The binder in this design covers a patch of ISG15, an interferon-induced ubiquitin-like protein, made of beta strands and the loops beside them. Leucines and a valine give the surface a greasy stretch, exposed backbone offers hydrogen bonds, and a neighbouring loop carries lysines and aspartates.

The target sequence is: MDWELTVKMLDGQQFLVLVNNSMTLPELKRQIAKKTKVPAFQQCLAIQSTNRELQDRLSLTQQGFGPGSVVLLLVKDCKDPFSILVTNDKGRSRCYEVRLTHTVAALKKQVCQQEGVREDVFYLSFEGRAMEDQHMLGDYDLKPQCTVFMNLRLRGG

The starting design, a helical minibinder of 83 residues, is: SNLSLEELEDQAIDAMFVEMPDDSPESINLFRQRVYIIALENGVSLEEAERVFRLRLRAYRAFRRSRNRRRFRRFYRRFRRNQ

Structure prediction before any mutation:
Amino acid sequence: MDWELTVKMLDGQQFLVLVNNSMTLPELKRQIAKKTKVPAFQQCLAIQSTNRELQDRLSLTQQGFGPGSVVLLLVKDCKDPFSILVTNDKGRSRCYEVRLTHTVAALKKQVCQQEGVREDVFYLSFEGRAMEDQHMLGDYDLKPQCTVFMNLRLRGG
Amino acid sequence: SNLSLEELEDQAIDAMFVEMPDDSPESINLFRQRVYIIALENGVSLEEAERVFRLRLRAYRAFRRSRNRRRFRRFYRRFRRNQ
């Protein structure tokens, strides 16, 4: 059963999102991103009536949502730098300072400088997913001290 | 912890210096969002977050003649207690 969720912002704007009982929070954040251009990783959603932040792993129904519910959308800046590890094709890891709002392309440029390789000969991966140049690091949910892998394209990477 | 509201107020002061280079509507909105996010992170109600934001906005206008964060913190805490 589809129903409309009210999303409010602090500047007075509000809008409706069509949702259903099985929808998860990541799915809702993707729809909000389409309407607001705020990437999902920058979204903080809270239940206004209980002042409680929504949890990603729970469905809307599991968190007590139904018709007439209201969420507050807050935007995180996500600009705090943190360190990650990038493991090269030889198994050596190096530390890189990044921000979630950096693009994958920007990280690849840092790797090129440290490894002495061209940008077009490798791709980066995280938890088995190839990382796309135009995406932000936050789209892959990178955490401090996580490991990203450098894979050479010419070797079947 | 047992210092959640005081921690919110201290972090809000720091956020104000980062988020409000001026008092444009956009800067004020970013500051307000930051205060709300800090409140959620520290278990402080959104009603208290709104109150802290409003007090800080009023104090910001009084503070404009001084750029001293330490003096501003003393002014803000004294102002709050006199509410």

The binder's second helix makes most of the contact, running past the target's Leu10 and the stretch from Leu72 to Asp77, while its third helix reaches the target's Asn51. Every structure here is a computer model, and every effect on binding is predicted from such models rather than measured.

Each step makes one or two swaps in the template, meaning the best design so far. Swapped residues are always the binder's, and the residues they touch are the target's.

## Step 1: positions 33 and 40

What happens on changing glutamine 33 to valine and leucine 40 to threonine? Gln33 lies against Leu10 and Val75 and hydrogen bonds to the Val75 backbone, while Leu40 rests on Ala46.

Predicted binding is sharply reduced, and the binder can no longer be placed reliably. Valine's side chain cannot hydrogen bond and threonine is less greasy than leucine, so either swap could be responsible.

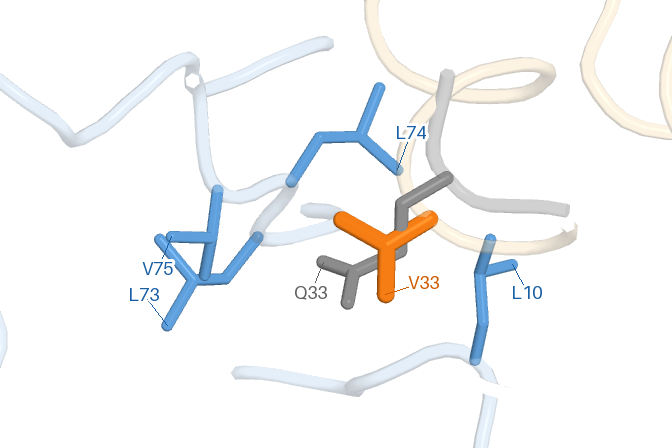
Glutamine 33 to valine, overlaid on the earlier pose near Leu10 and Val75, with the old side chain gray, the new one orange and target residues blue. Throughout, dashed lines are the polar contacts of just the one model drawn; the text counts only contacts that most of the models share.

## Step 2: position 46

Leu46, on the third helix, leans against Asn51. How does leucine 46 to arginine fare?

It comes out behind in the prediction. Arg46 hydrogen bonds to the backbone of Ile47 and Gln48 and touches Gln48 and Leu72, but leaves Asn51. The new bonds may not repay that loss and the cost of partly burying a charge.

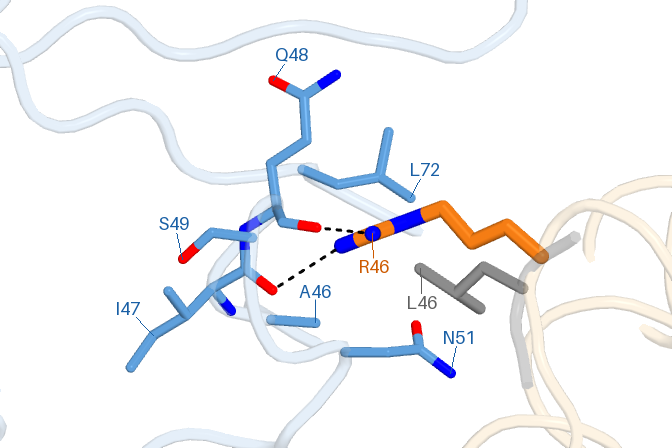
Leucine 46 to arginine, with the target's Ile47, Gln48, Asn51 and Leu72.

## Step 3: position 37

Ile37 sits against Leu74 and Lys76. What does isoleucine 37 to glutamine do?

Predicted affinity is lower. Gln37 keeps the contact with Lys76 but loses Leu74, probably because a polar amide is a poor partner for a leucine.

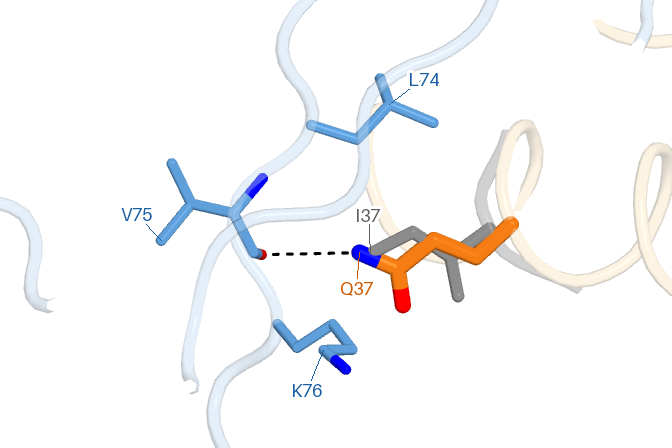
Isoleucine 37 to glutamine, beside the target's Leu74 and Lys76.

## Step 4: position 32

Arg32 lies along Leu10 and hydrogen bonds to its backbone. What follows from changing arginine 32 to phenylalanine?

The variant is far inferior by the score, with no dependable binding geometry. A phenyl ring can cover a leucine but cannot donate that hydrogen bond, which suggests that greasy contact alone is not enough here.

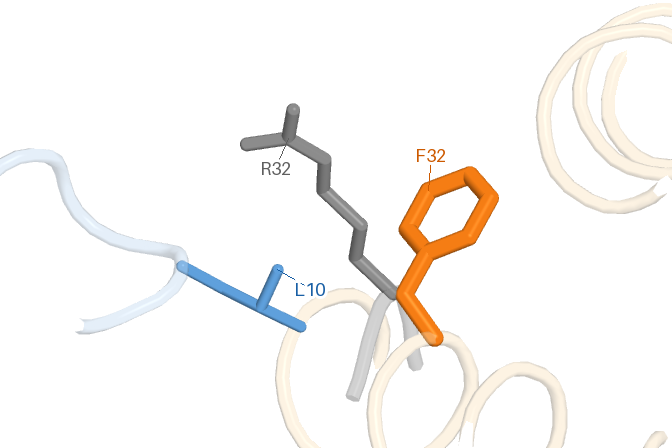
Arginine 32 to phenylalanine, next to the target's Leu10.

## Step 5: positions 32 and 34

What about arginine 32 to tyrosine together with arginine 34 to alanine? Arg32 holds Leu10, and Arg34 forms a salt bridge with Asp77.

The pair falls far behind in the prediction, and the binder's placement becomes uncertain. Both arginines' polar interactions are presumably lost, though their shares of the damage cannot be separated.

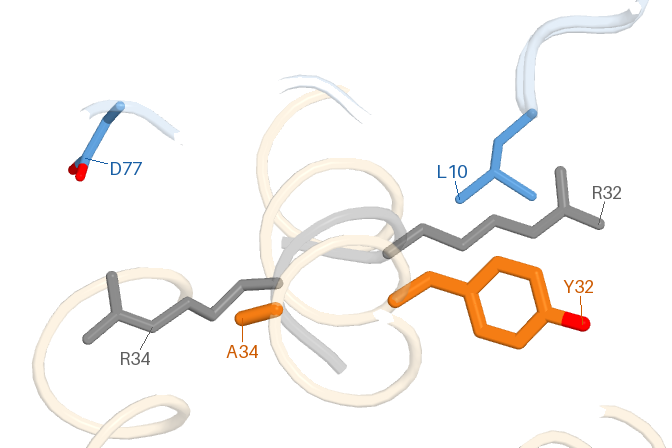
Arginine 32 to tyrosine and arginine 34 to alanine, with the target's Leu10 and Asp77.

## Step 6: positions 36 and 37

Tyr36 covers Leu10, Leu72 and Leu74, and Ile37 meets Leu74 and Lys76. How does the design respond to tyrosine 36 to phenylalanine plus isoleucine 37 to phenylalanine?

Predicted affinity is much lower, and no convincing complex emerges. One swap removes only a hydroxyl, while the other adds a rigid ring that might crowd the target's strand. Neither is tested alone.

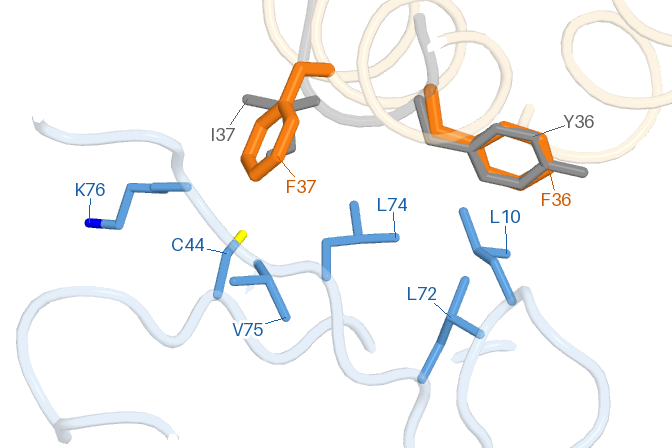
Tyrosine 36 and isoleucine 37 each to phenylalanine, near the target's Leu10, Leu72, Leu74 and Lys76.

## Step 7: position 33

Gln33 touches Leu10 and bonds to the backbone of Val75. What is the effect of glutamine 33 to phenylalanine?

Predicted binding drops steeply, leaving the binder without a settled position. The ring is likely too bulky for this spot, and it offers the backbone no hydrogen bond.

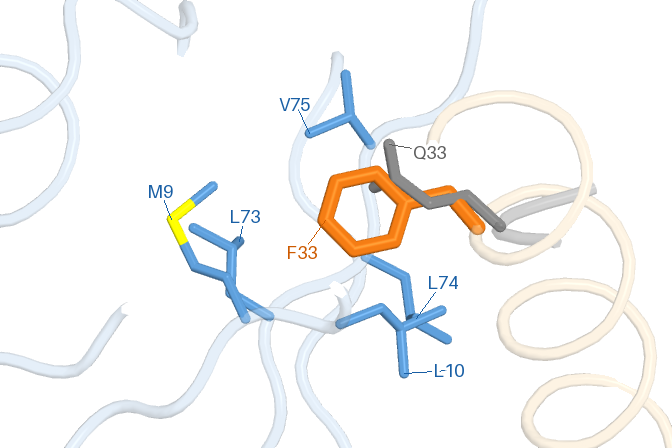
Glutamine 33 to phenylalanine, overlaid on the earlier pose by the target's Leu10 and Val75.

## Step 8: position 32

How does arginine 32 to tryptophan compare with the template, where Arg32 grips both the side chain and backbone of Leu10?

It is inferior by the score, though less severely than phenylalanine. The modelled complex is again unreliable, so contacts cannot explain the difference between the rings. Neither seems able to replace arginine's flexible reach to the backbone.

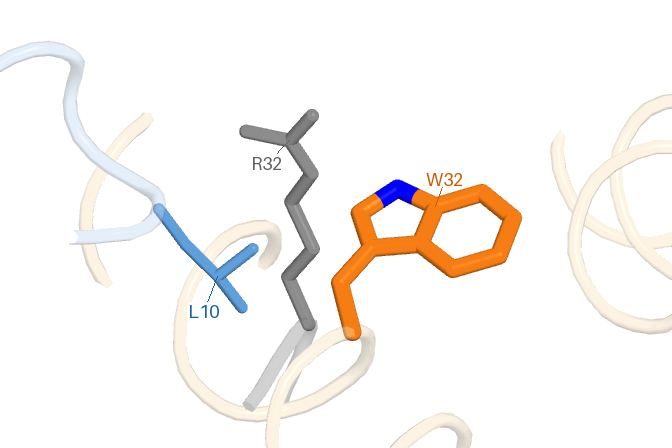
Arginine 32 to tryptophan, beside the target's Leu10.

## Step 9: position 46

What comes of leucine 46 to tyrosine, at the residue that rests against Asn51?

Predicted binding is essentially unchanged, so the starting design remains the template. Tyr46 keeps Asn51 and adds Gln48 and Leu72, and the backbone of the binder's Val44 gains a hydrogen bond to Asn51. As with arginine, extra contacts at this edge appear to buy little.

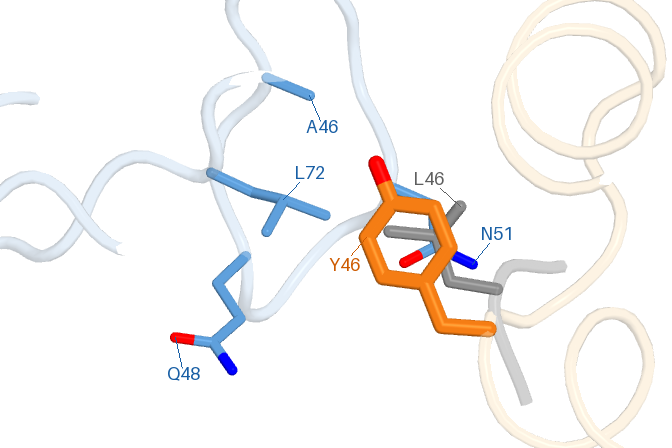
Leucine 46 to tyrosine, among the target's Gln48, Asn51 and Leu72.

## Step 10: position 34

Arg34 pairs its positive charge with Asp77. Where does arginine 34 to glutamine leave the design?

It comes out ahead in the prediction, and Gln34 joins the template. The amide hydrogen bonds to the backbone of Val75 and Asp77 and nestles against Lys76 and Asp77. Elsewhere in the binder, Leu30 now touches Asp77, and Glu19 no longer sits near that like charge. An exposed salt bridge is often worth little in water, and backbone bonds may fix the helix more precisely.

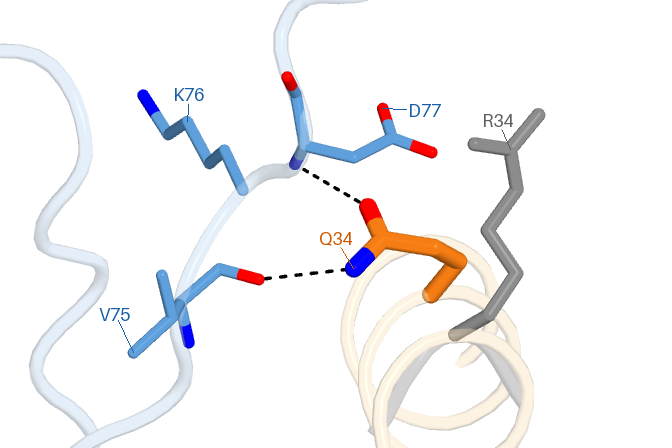
Arginine 34 to glutamine, with the target's Val75, Lys76 and Asp77.

## Step 11: position 33

In the new template, Gln33 still touches Leu10 and bonds to the Val75 backbone. What does glutamine 33 to methionine bring?

Predicted affinity is far lower, and the binder's position is in doubt. Methionine is close to glutamine in size and flexibility, so the missing amide is the likeliest cause.

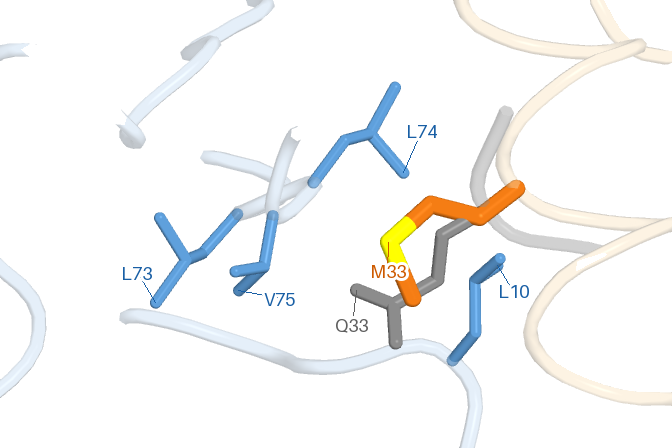
Glutamine 33 to methionine, near the target's Leu10 and Val75.

## Step 12: position 33

And glutamine 33 to asparagine, at the same contact with Leu10 and the Val75 backbone?

Predicted binding is improved, and the swap is carried forward. Asn33 keeps the backbone hydrogen bond and lies against Val75 instead of Leu10. Being one carbon shorter, it may make the same bond with less flexibility to give up.

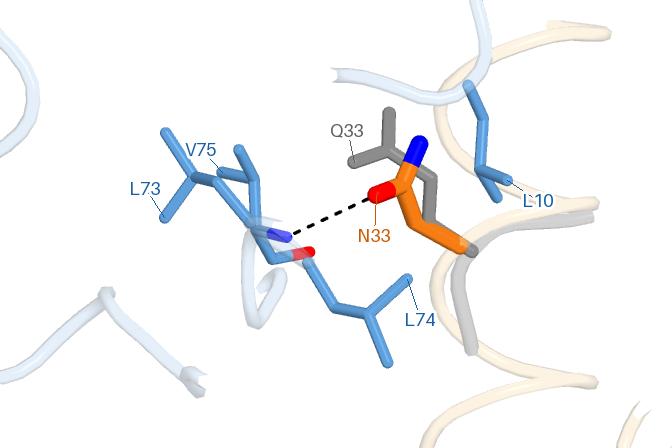
Glutamine 33 to asparagine, near the target's Leu10 and Val75.

## Step 13: positions 19 and 45

In this template Glu19, on the first helix, is again close to the negative Asp77, and Ser45, in a loop, only grazes Asn51. What do glutamate 19 to arginine and serine 45 to alanine do together?

The prediction is about level, and the template stays. Arg19 forms a salt bridge with Asp77, but the binder's Leu30 and Gln34 lose their close fit against that residue. Gain and loss may cancel.

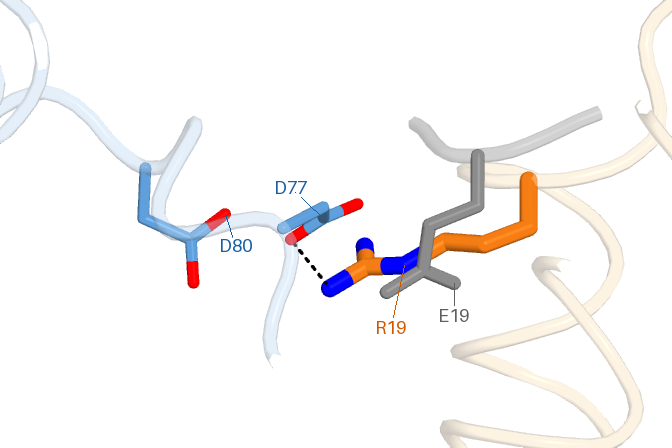
Glutamate 19 to arginine, with the target's Asp77 and Asp80.

## Step 14: positions 37 and 40

Ile37 now contacts Cys44, Leu74 and Lys76, and Leu40 contacts Ala46, Asn51 and Leu74. How do isoleucine 37 to tryptophan and leucine 40 to asparagine turn out?

They land far behind in the prediction, with no trustworthy arrangement of the two proteins. Tryptophan may be too large, asparagine too polar, or both.

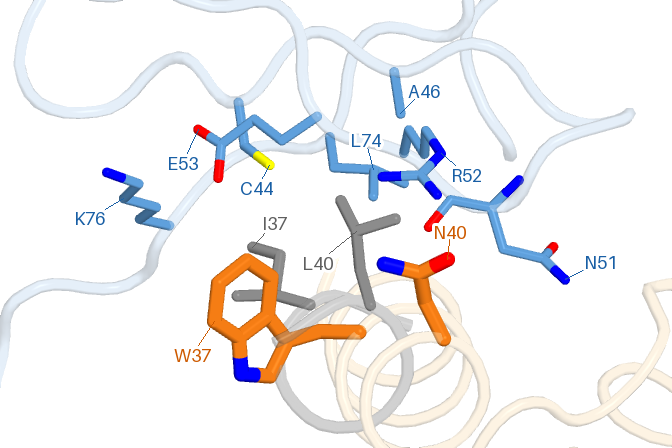
Isoleucine 37 to tryptophan and leucine 40 to asparagine, overlaid on the earlier pose by the target's Cys44, Ala46 and Leu74.

## Step 15: position 18

Val18, on the first helix, has no consistent contact with the target. What does valine 18 to leucine do?

Predicted affinity stays about the same, and the swap is not kept. Leu18 also fails to engage the target, which probably explains the indifference.

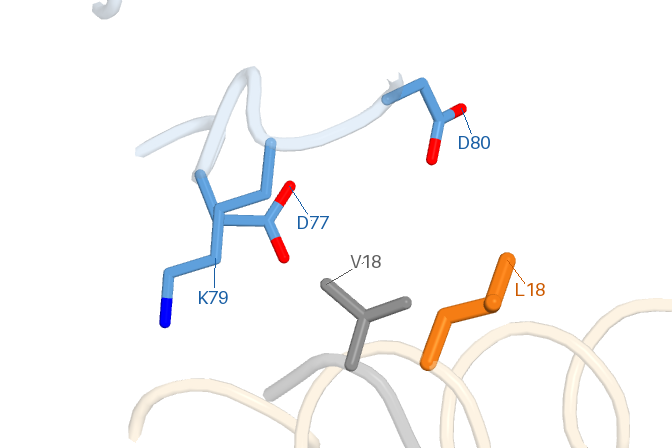
Valine 18 to leucine, with the target's Asp77, Lys79 and Asp80.

## Step 16: position 33

Asn33 rests on Val75 and bonds to its backbone. What happens with asparagine 33 to isoleucine?

Predicted binding is greatly reduced. Ile33 only brushes Leu10 and Val75. The binder's Gln34 also loses its bond to Val75, and both it and Leu30 lose their snug contact with Asp77. An amide at position 33 thus appears to help seat its neighbours.

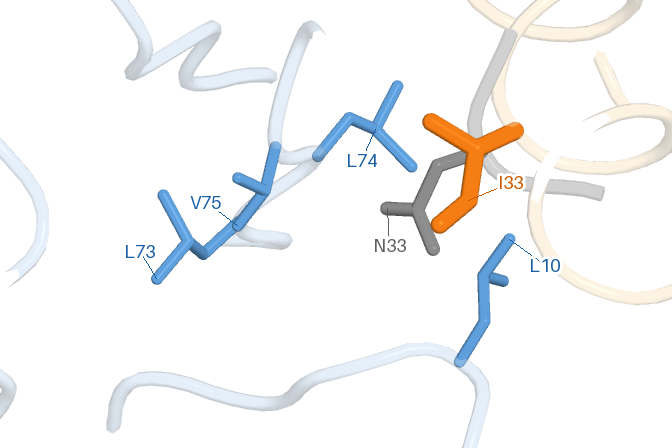
Asparagine 33 to isoleucine, beside the target's Leu10 and Val75.

## Step 17: positions 18 and 32

What of valine 18 to asparagine combined with arginine 32 to tyrosine? Val18 has no steady partner, while Arg32 lies along Leu10 and bonds to its backbone.

By the score, this design is far inferior. Asn18 makes no lasting contact, and Tyr32 touches Leu10 without the hydrogen bond. That loss fits the other aromatic swaps at position 32, although asparagine could also unsettle the first helix.

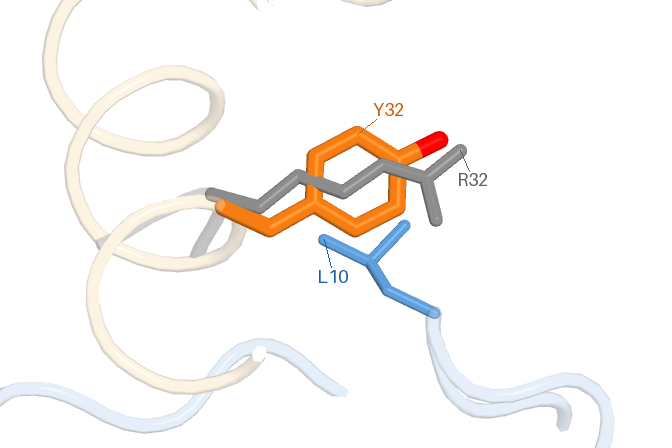
Arginine 32 to tyrosine, next to the target's Leu10.

## Step 18: positions 19 and 45

With Glu19 near Asp77 and Ser45 skimming Asn51, how do glutamate 19 to histidine and serine 45 to glutamine fare?

Predicted affinity is higher, and both swaps enter the template. His19 hydrogen bonds to Asp77 and sits against it, while Gln45 still only skims Asn51. Histidine plausibly removes the repulsion while sparing the Asp77 contacts lost in the arginine variant, though neither swap is tested alone.

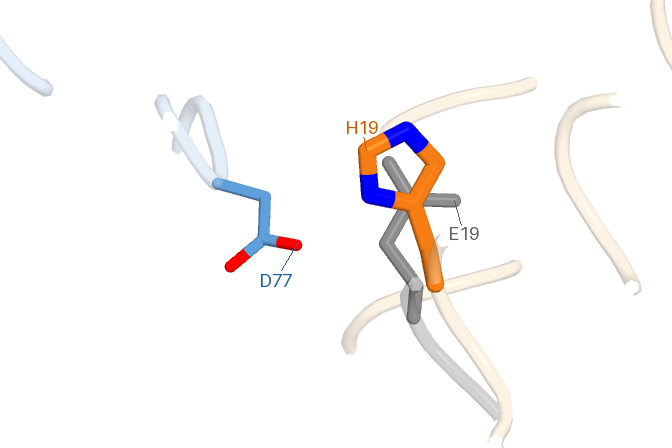
Glutamate 19 to histidine, with the target's Asp77.

## What ISG15 wants from a binder

The best design is the one from step 18. It carries His19, Asn33, Gln34 and Gln45, comes out far ahead of the start in the prediction, and has a confidently modelled interface.

Its sequence is: SNLSLEELEDQAIDAMFVHMPDDSPESINLFRNQVYIIALENGVQLEEAERVFRLRLRAYRAFRRSRNRRRFRRFYRRFRRNQ

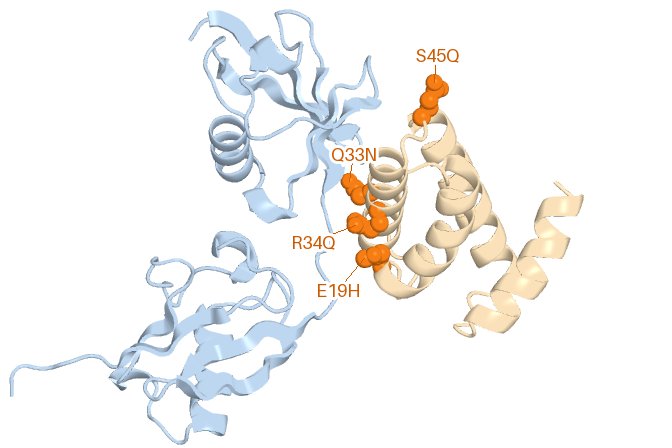
The final complex, with the target pale blue, the binder pale orange and the side chains that differ from the start as orange spheres.

The predictions favor a helix whose side chains hydrogen bond to the target's backbone. On the binder, that means arginine at 32 for the target's Leu10, an amide at 33 for Val75, preferably asparagine, and glutamine at 34 for Val75 and Asp77. Aromatic rings at 32 and hydrophobic side chains at 33 are the clearest things to avoid.

Beside these anchors, the binder's Tyr36, Ile37 and Leu40 cover the greasy surface around the target's Leu10, Leu74 and Ala46. The predictions favor leaving them alone, since variants with more polar or bulkier residues here fall behind, although mostly in paired swaps.

Near the target's Asp77, close-fitting hydrogen bond partners do better in the models than arginine salt bridges, as shown by the binder's Gln34 and probably His19. At the margins, the binder's position 18 accepts leucine, and position 46 accepts tyrosine but does less well with arginine, with no predicted gain at either.